Nanobody variants against [ribosomal protein bS18]-alanine N-acetyltransferase

The target is [ribosomal protein bS18]-alanine N-acetyltransferase from Gammaproteobacteria.

Target sequence: MSAEARTRPELRRMQLADIDRVMVIERQAYDYPWTARIFQDCLKVGYDGWVLSVDGRQVGHAILTVAAGEAHLLNLTVDPRWQGYGLGRFMLRRLLGYACGERAEALFLEVRPSNAAAVQLYRSEGFEHIGTRPRYYPLPSGREDAWVLRRSCEEPAGA

Starting nanobody, numbered sequentially along the chain: EVQLVESGGGLVQPGGSLTLSCAASGFTIILKDMAWYRQAPGKKRELVAGITWLDYTNYDDSVKGRFTISRDNAKNSVYLQMNSLRAEDTAVYYCARIPLFSPGNEADVWGQGTLVTVSS

Predicted starting complex, target first:
């Protein structure tokens, strides 16, 4: 197998021109996808957008912000057809490294408890459940809590 | 300075309508969770309506179908349309910002409030 072509996911900065392709994946991944305007607003206010590619194919994206010693992972998405290949973990580890390198003390995220795959990923990567936002997310009938998860940045602190 | 300033309160008869406005300054409401709370005399402050940065809305059961929360990012403002008002809706209404990652949905910025009185 070609190791370079098959084992080299690439993460690059999202630009406004990427948002149409981002939306194709986003709509496929969620029952309640973000809108294009939300992604545009994130870039406009200076949040860090990222696009994941494998062999030149865009297969995922993320939105992260780092400010005031905290990092917030607002969106982490892999094309459903590419799930199960470790790409979510790849992005998460790269973005955690970026956030910690920007001197964040911790990375925070909010997740639906019913998103078992994401919850399992985050817990396996050292995220801890630190709180709950009651009835935060919509459901077809009713609402679902948001779990607040946190992972400390261990790399810069050591000492 | 981060501020929220409410306006639009007043005296209204039962069955009437009011629109409350909340103007934010010192920050943009783009990508922020915002809410309206109210506090009647002798009662705890309670959530009335919320709108997330993703534009998801939620309402207390006592106002569902009668009140509508909305946001206008261009005007940096949040609104509460109150229809079919009842005496029990009499309270001071507060606009609030709720930070992301806030356990229990605790607000971190509050307005000074605007009084709504529903009386015949």
């Amino acid at each position: 197998m070609s190791a370079e072509a098959r084992t080299r996911p690439e993460l690059r900065r999202m630009q406004l021109a990427d948002i149409d392709r981002v939306m194709v994946i986003e709509r496929q991944a969620y029952d309640y996808p973000w809108t294009a305007r939300i992604f545009q607003d994130c870039l406009k206010v200076g949040y860090d957008g990222w696009v994941l590619s494998v062999d030149g194919r865009q297969v995922g994206h993320a939105i992260l912000t780092v400010a005031a010693g905290e990092a917030h992972l607002l969106n982490l998405t892999v094309d459903p057809r590419w799930q199960g290949y470790g790409l979510g973990r790849f992005m998460l580890r790269r973005l955690l490294g970026y956030a910690c390198g920007e001197r964040a003390e911790a990375l925070f995220l909010e997740v639906r408890p019913s998103n078992a795959a994401a919850v399992q990923l985050y817990r396996s990567e050292g995220f801890e459940h630190i709180g709950t936002r009651p009835r935060y997310y919509p459901l077809p009938s009713g609402r679902e809590d948001a779990w607040v998860l946190r992972r400390s940045c261990e790399e810069p602190a050591g000492a | 300075e981060v501020q929220l300033v409410e306006s639009g309160g007043g005296l209204v008869q039962p069955g009437g309508s009011l629109t409350l406005s909340c103007a934010a300054s010192g920050f943009t409401i783009i990508l922020k969770d915002m809410a309206w709370y109210r506090q009647a005399p002798g009662k705890k402050r309670e959530l009335v309506a919320g709108i997330t940065w993703l534009d998801y809305t939620n309402y207390d059961d006592s106002v569902k179908g009668r009140f509508t929360i909305s946001r206008d990012n261009a005007k940096n403002s949040v609104y509460l349309q109150m229809n079919s008002l009842r005496a029990e809706d009499t309270a001071v209404y507060y606009c609030a910002r709720i930070p992301l990652f806030s356990p229990g949905n605790e607000a971190d910025v509050w307005g000074q409030g605007t009084l709504v009185t529903v009386s015949s």

All structures and binding outcomes here are computed predictions, and none comes from an assay.

The first variant carries D33S in CDR1, where the aspartate forms a salt bridge with target R133 and a hydrogen bond to Y136. Predicted affinity turns out lower. Serine keeps no steady contact, probably because it lacks both the charge and the reach, so D33 stays.

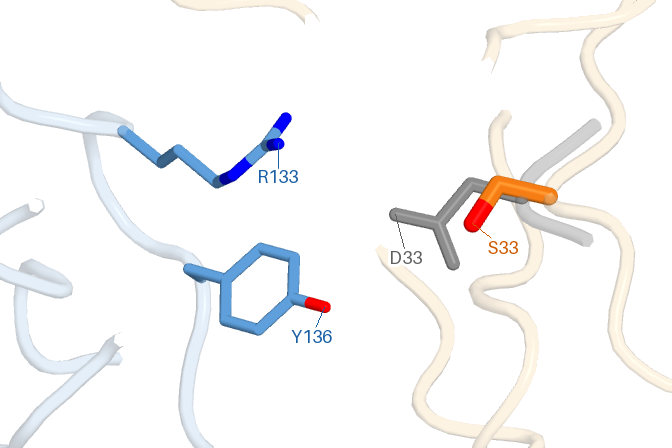
D33S beside target R133 and Y136, with the old side chain gray, the new one orange and target residues blue. The close-ups each come from a single predicted structure, whose polar contacts are dashed; the discussion ignores those that don't recur across predictions.

W53P replaces a CDR2 tryptophan that rests against target W34, I38 and L74. In the model, this renders the binder far less sticky. Proline only grazes target Y136, likely leaving this hydrophobic patch unfilled.

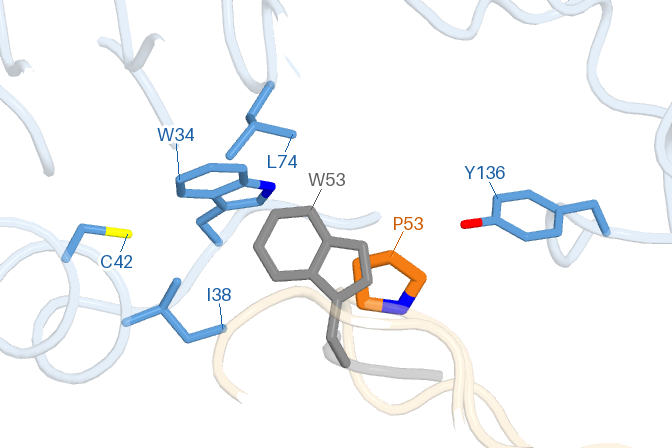
W53P with target W34, I38, C42, L74 and Y136.

L100R changes a CDR3 leucine that lightly brushes target L74, E110, R133 and Y136. It yields a binder predicted to grip more firmly than the parent sequence. Arginine hydrogen-bonds to target Y47 and lies against L74, suggesting that the site suits a long chain with a polar tip. L100R joins the parent sequence.

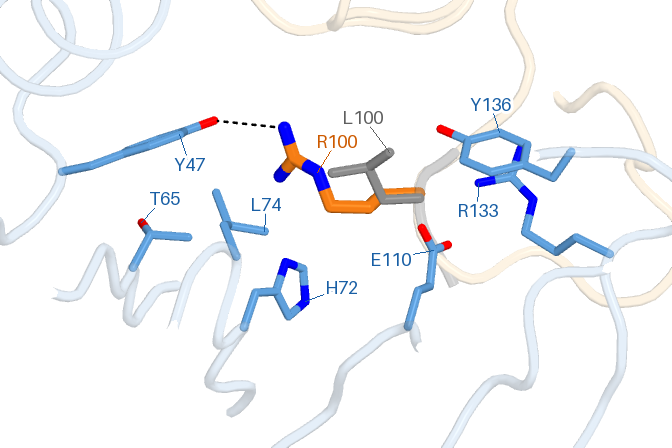
L100R with target Y47, H72, L74, E110, R133 and Y136.

I98E alters a CDR3 residue in marginal contact with target R133. Computed affinity comes out lower. Glutamate forms no salt bridge with that arginine, and target L74 now meets binder F101 instead of R100, which may reflect an unfavorable loop shift.

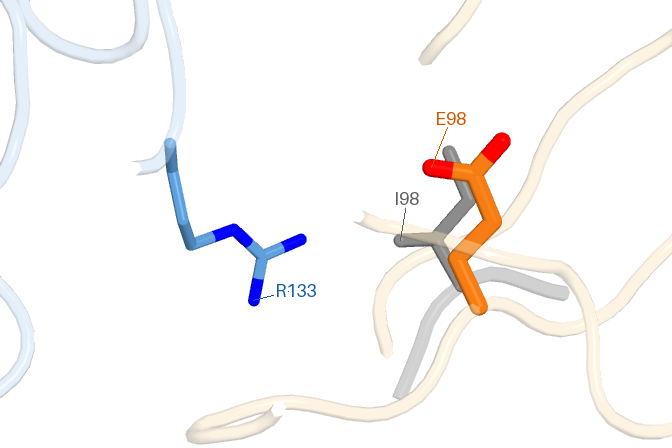
I98E beside target R133.

I29V in CDR1 and A107P in CDR3 change residues with no steady target contact. Together they make the modelled binder stickier. Neither new residue engages the target, so the contacts do not explain the gain. Both are carried forward.

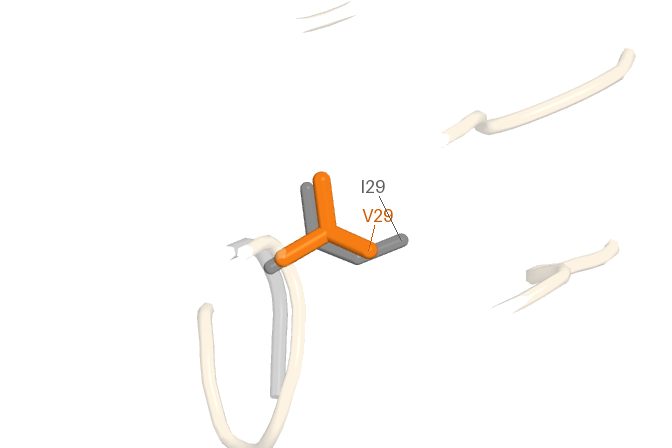
I29V, with no target residue close enough to draw.

The next variant combines Y56F, P99Y, R100N and F101R. Binder Y56 hydrogen-bonds to the target Y32 backbone, P99 grazes target R133, R100 bonds to target Y47, and F101 nestles among target H72, F108, L109, E110 and V148. The predicted grip is far weaker. The bonds to Y32 and Y47 disappear, and R101 pairs with target E70 while losing L109, E110 and V148. A salt bridge may be a poor exchange for aromatic packing, though no single mutation can be blamed.

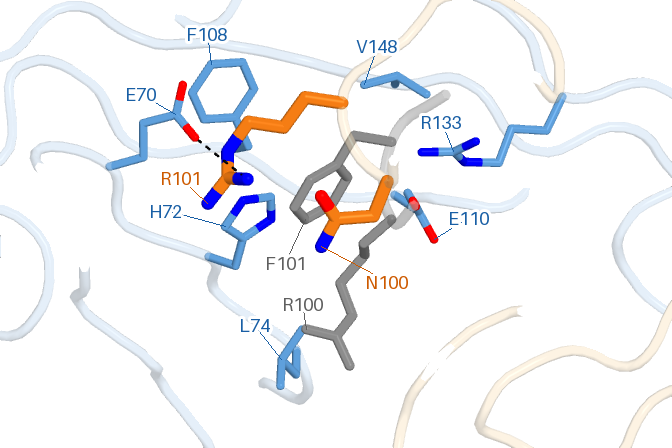
F101R and R100N with target E70, H72, L74, F108, E110, R133 and V148.

L31V, T52Y, I98E and P99D come together. Binder L31 contacts target I38, D41, C42 and Y47, T52 leans on target Y136, and the other two skim target R133. Predicted affinity turns out far lower. The model finds no reliable binding pose, so new contacts cannot be read. I98E is already unfavorable alone and may contribute.

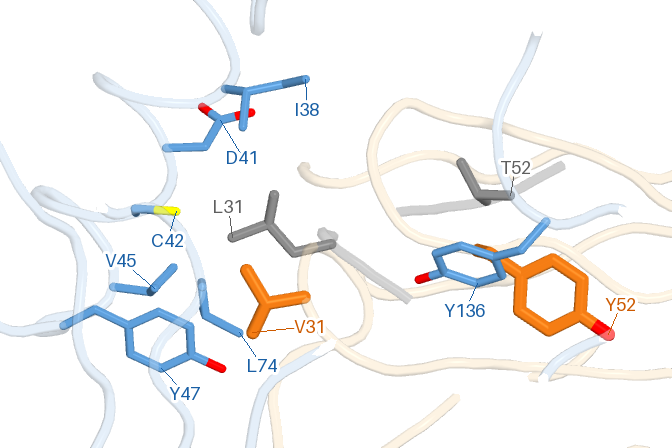
L31V and T52Y with target I38, D41, C42, Y47 and Y136.

I98W puts a bulky ring where isoleucine just reaches target R133. This renders the binder far less sticky in the prediction. Tryptophan adds no contact, while binder F101 loses target V148, and binder S102 and N105 lose hydrogen bonds to target R133 and P134, respectively. Taken with I98E, this suggests that position 98 helps shape CDR3.

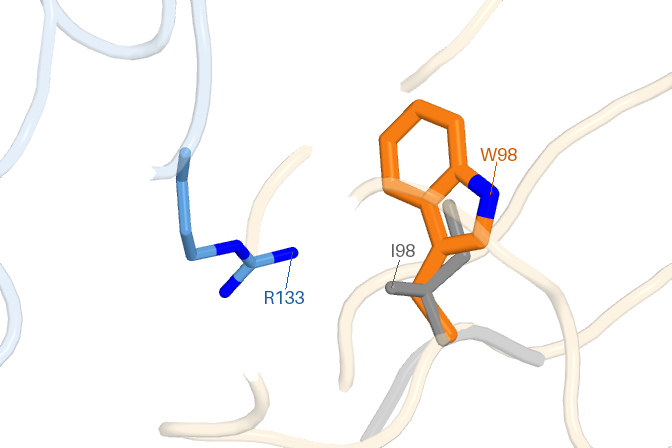
I98W beside target R133.

F101A and N105E replace the ring lodged by target H72, F108 and V148 and the amide bonded to target R133 and the P134 backbone. The resulting binder is expected to grip less firmly. A101 retains only target F108 and a backbone hydrogen bond to E110, while E105 touches target R133 without either former bond. Both losses could matter.

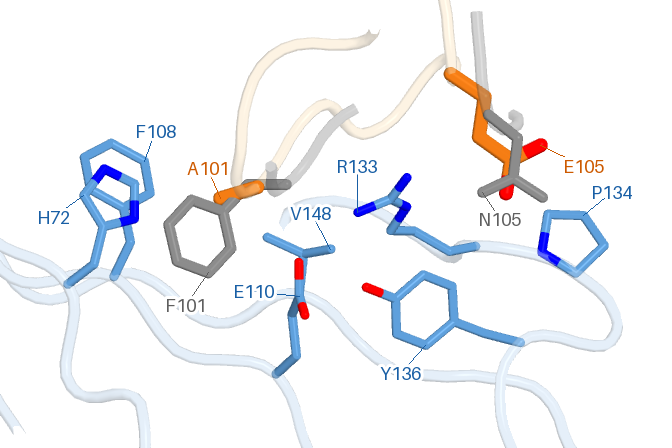
F101A and N105E with target H72, F108, E110, R133, P134 and V148.

Another variant carries W53F, Y56Q, P103I and E106K. In the parent sequence, W53 contacts target W34 and L74, Y56 meets target Y32, Y137 and P138, P103 grazes target T132, and E106 has no steady partner. Computed affinity turns out higher. F53 keeps target W34, Q56 keeps target P138, and K106 stays free. I103 settles against target G131 and V148, while binder L54 gains target I38 and binder R100 gains target H72. The added packing plausibly outweighs the lost contacts, but no mutation is isolated. All four enter the parent sequence.

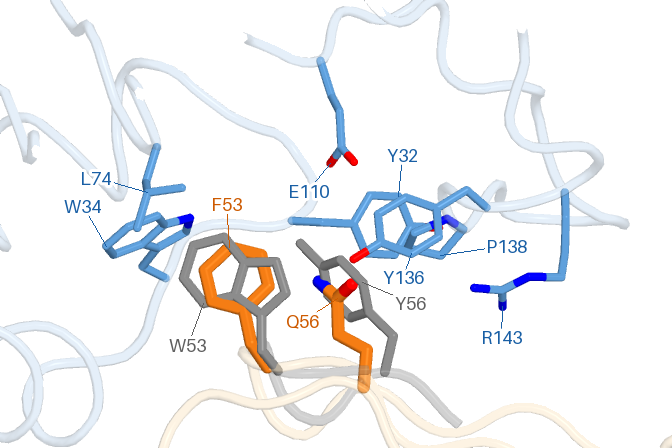
W53F and Y56Q with target Y32, W34, L74, Y136 and P138.

L31I and R100N change two residues that meet target Y47. The leucine also lies along the target helix at I38, D41, C42 and V45, and the arginine against target H72 and L74. The pair leaves the modelled binder far less sticky. No dependable pose emerges, so the cause is uncertain, though altered branching at 31 or shorter reach at 100 could spoil the fit.

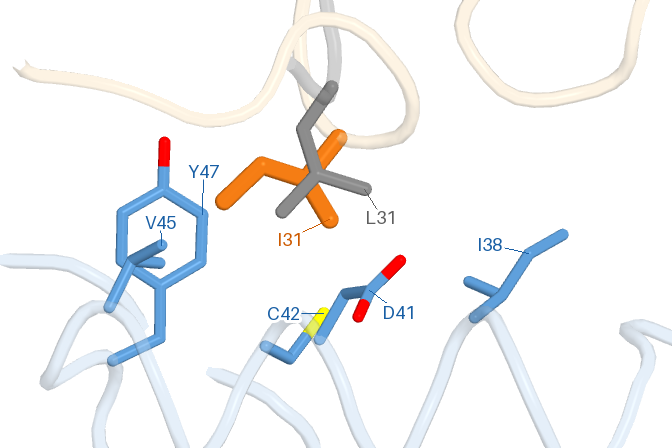
L31I with target I38, D41, C42, V45 and Y47.

F53V removes the ring that rests on target W34. It yields a binder predicted to hold far less firmly. Valine merely brushes target I38 and Y136, and binder R100 loses its bond to target Y47. As with proline, a small side chain seems unable to fill the space an aromatic ring occupies.

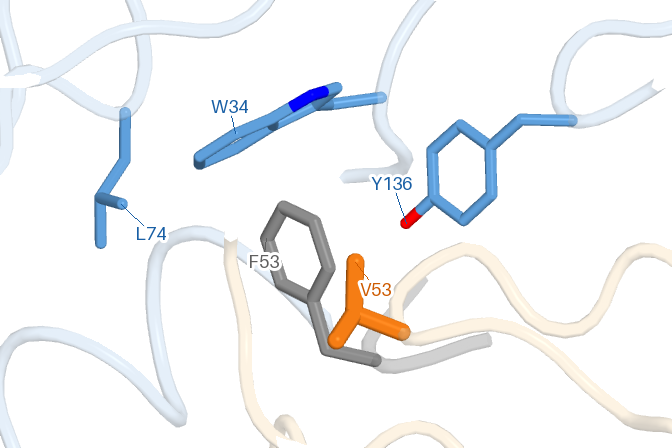
F53V with target W34, L74 and Y136.

F53R, L54R, I98L and I103V are made together. Binder F53 and L54 cover target W34, with L54 also on target I38, while I98 skims target R133 and I103 contacts target G131 and V148. Predicted affinity falls sharply. The binder cannot be placed with confidence. Two positive charges facing a hydrophobic patch are a plausible cause, though the CDR3 mutations may contribute.

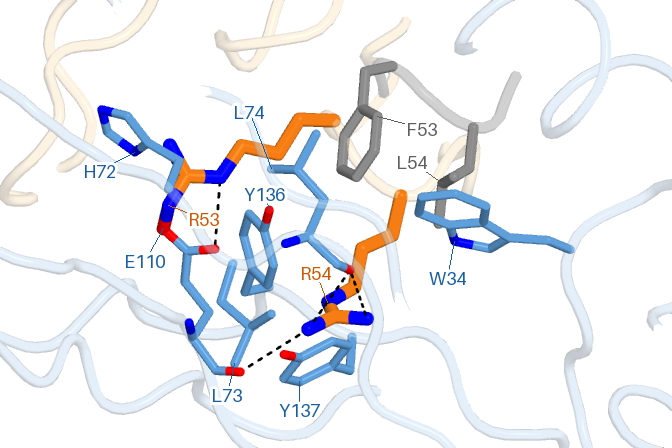
L54R and F53R with target W34, H72, L74, E110 and Y136.

P99T, F101R, S102Y and N105Q all lie in CDR3. Binder F101 occupies the site around target F108, while P99 grazes target R133 and binder S102 and N105 hydrogen-bond to it. These mutations make the binder far less sticky in the model. R101 again pairs with target E70, and the other three make little or no contact. Binder R100 gains polar contacts with target E110, R133 and Y136, but binder D33 loses its hold on the latter two. The new bonds apparently cannot replace the original network.

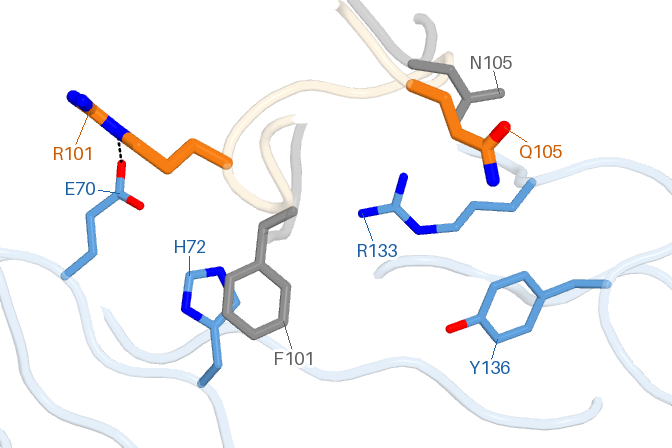
F101R and N105Q with target E70, H72, R133 and Y136, the old binder laid onto the new pose.

L54A and Q56R change the leucine on target W34 and I38 and the glutamine on target P138. The computed grip is weaker than that of the parent sequence. R56 keeps target P138 and bonds to the Y32 backbone, but A54 no longer reaches target I38, and binder D33 loses its packing against target Y136. Reduced packing is a likely reason, although the two mutations are not separated.

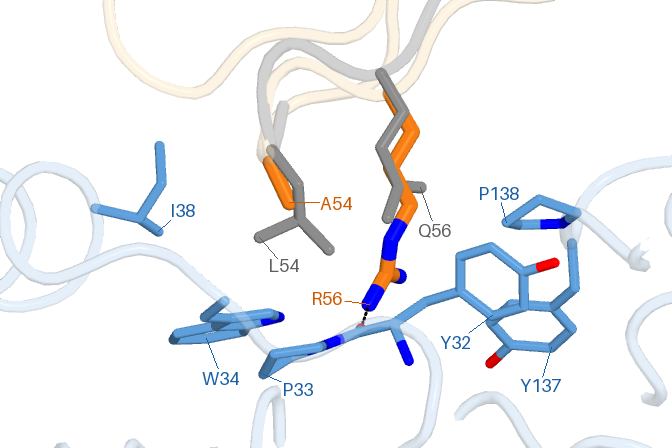
Q56R and L54A with target Y32, W34, I38, Y137 and P138.

The best design carries I29V, W53F, Y56Q, L100R, P103I, E106K and A107P. It is predicted to bind far better than the starting nanobody, with a confidently modelled interface.

Final sequence: EVQLVESGGGLVQPGGSLTLSCAASGFTVILKDMAWYRQAPGKKRELVAGITFLDQTNYDDSVKGRFTISRDNAKNSVYLQMNSLRAEDTAVYYCARIPRFSIGNKPDVWGQGTLVTVSS

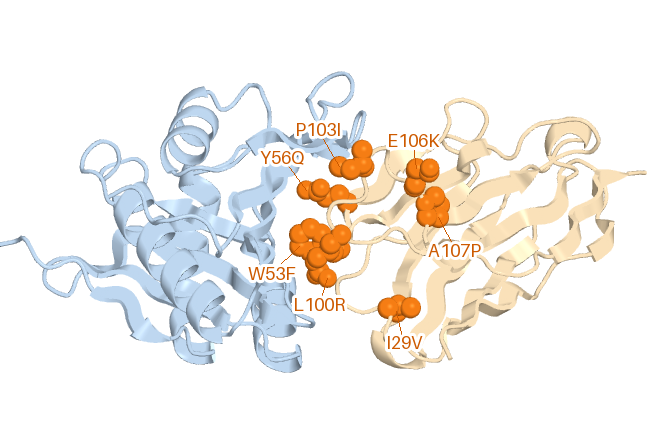
The final complex, with the target pale blue, the binder pale orange and side chains that differ from the start as orange spheres.

The predictions favor a binder with hydrophobic I30 and L31 along the target helix, an aromatic ring at 53 against target W34, and leucine at 54 reaching target I38. In CDR3 they favor arginine at 100 for target Y47, phenylalanine at 101 against the strands around target F108 and, less certainly, isoleucine at 103 by target G131 and V148. Binder D33 and N105 supply the polar network around target R133 and Y136. They disfavor serine at 33, small side chains at 53, and glutamate or tryptophan at 98. Every variant replacing L31, R100, F101 or N105 also fares worse, though always alongside other mutations.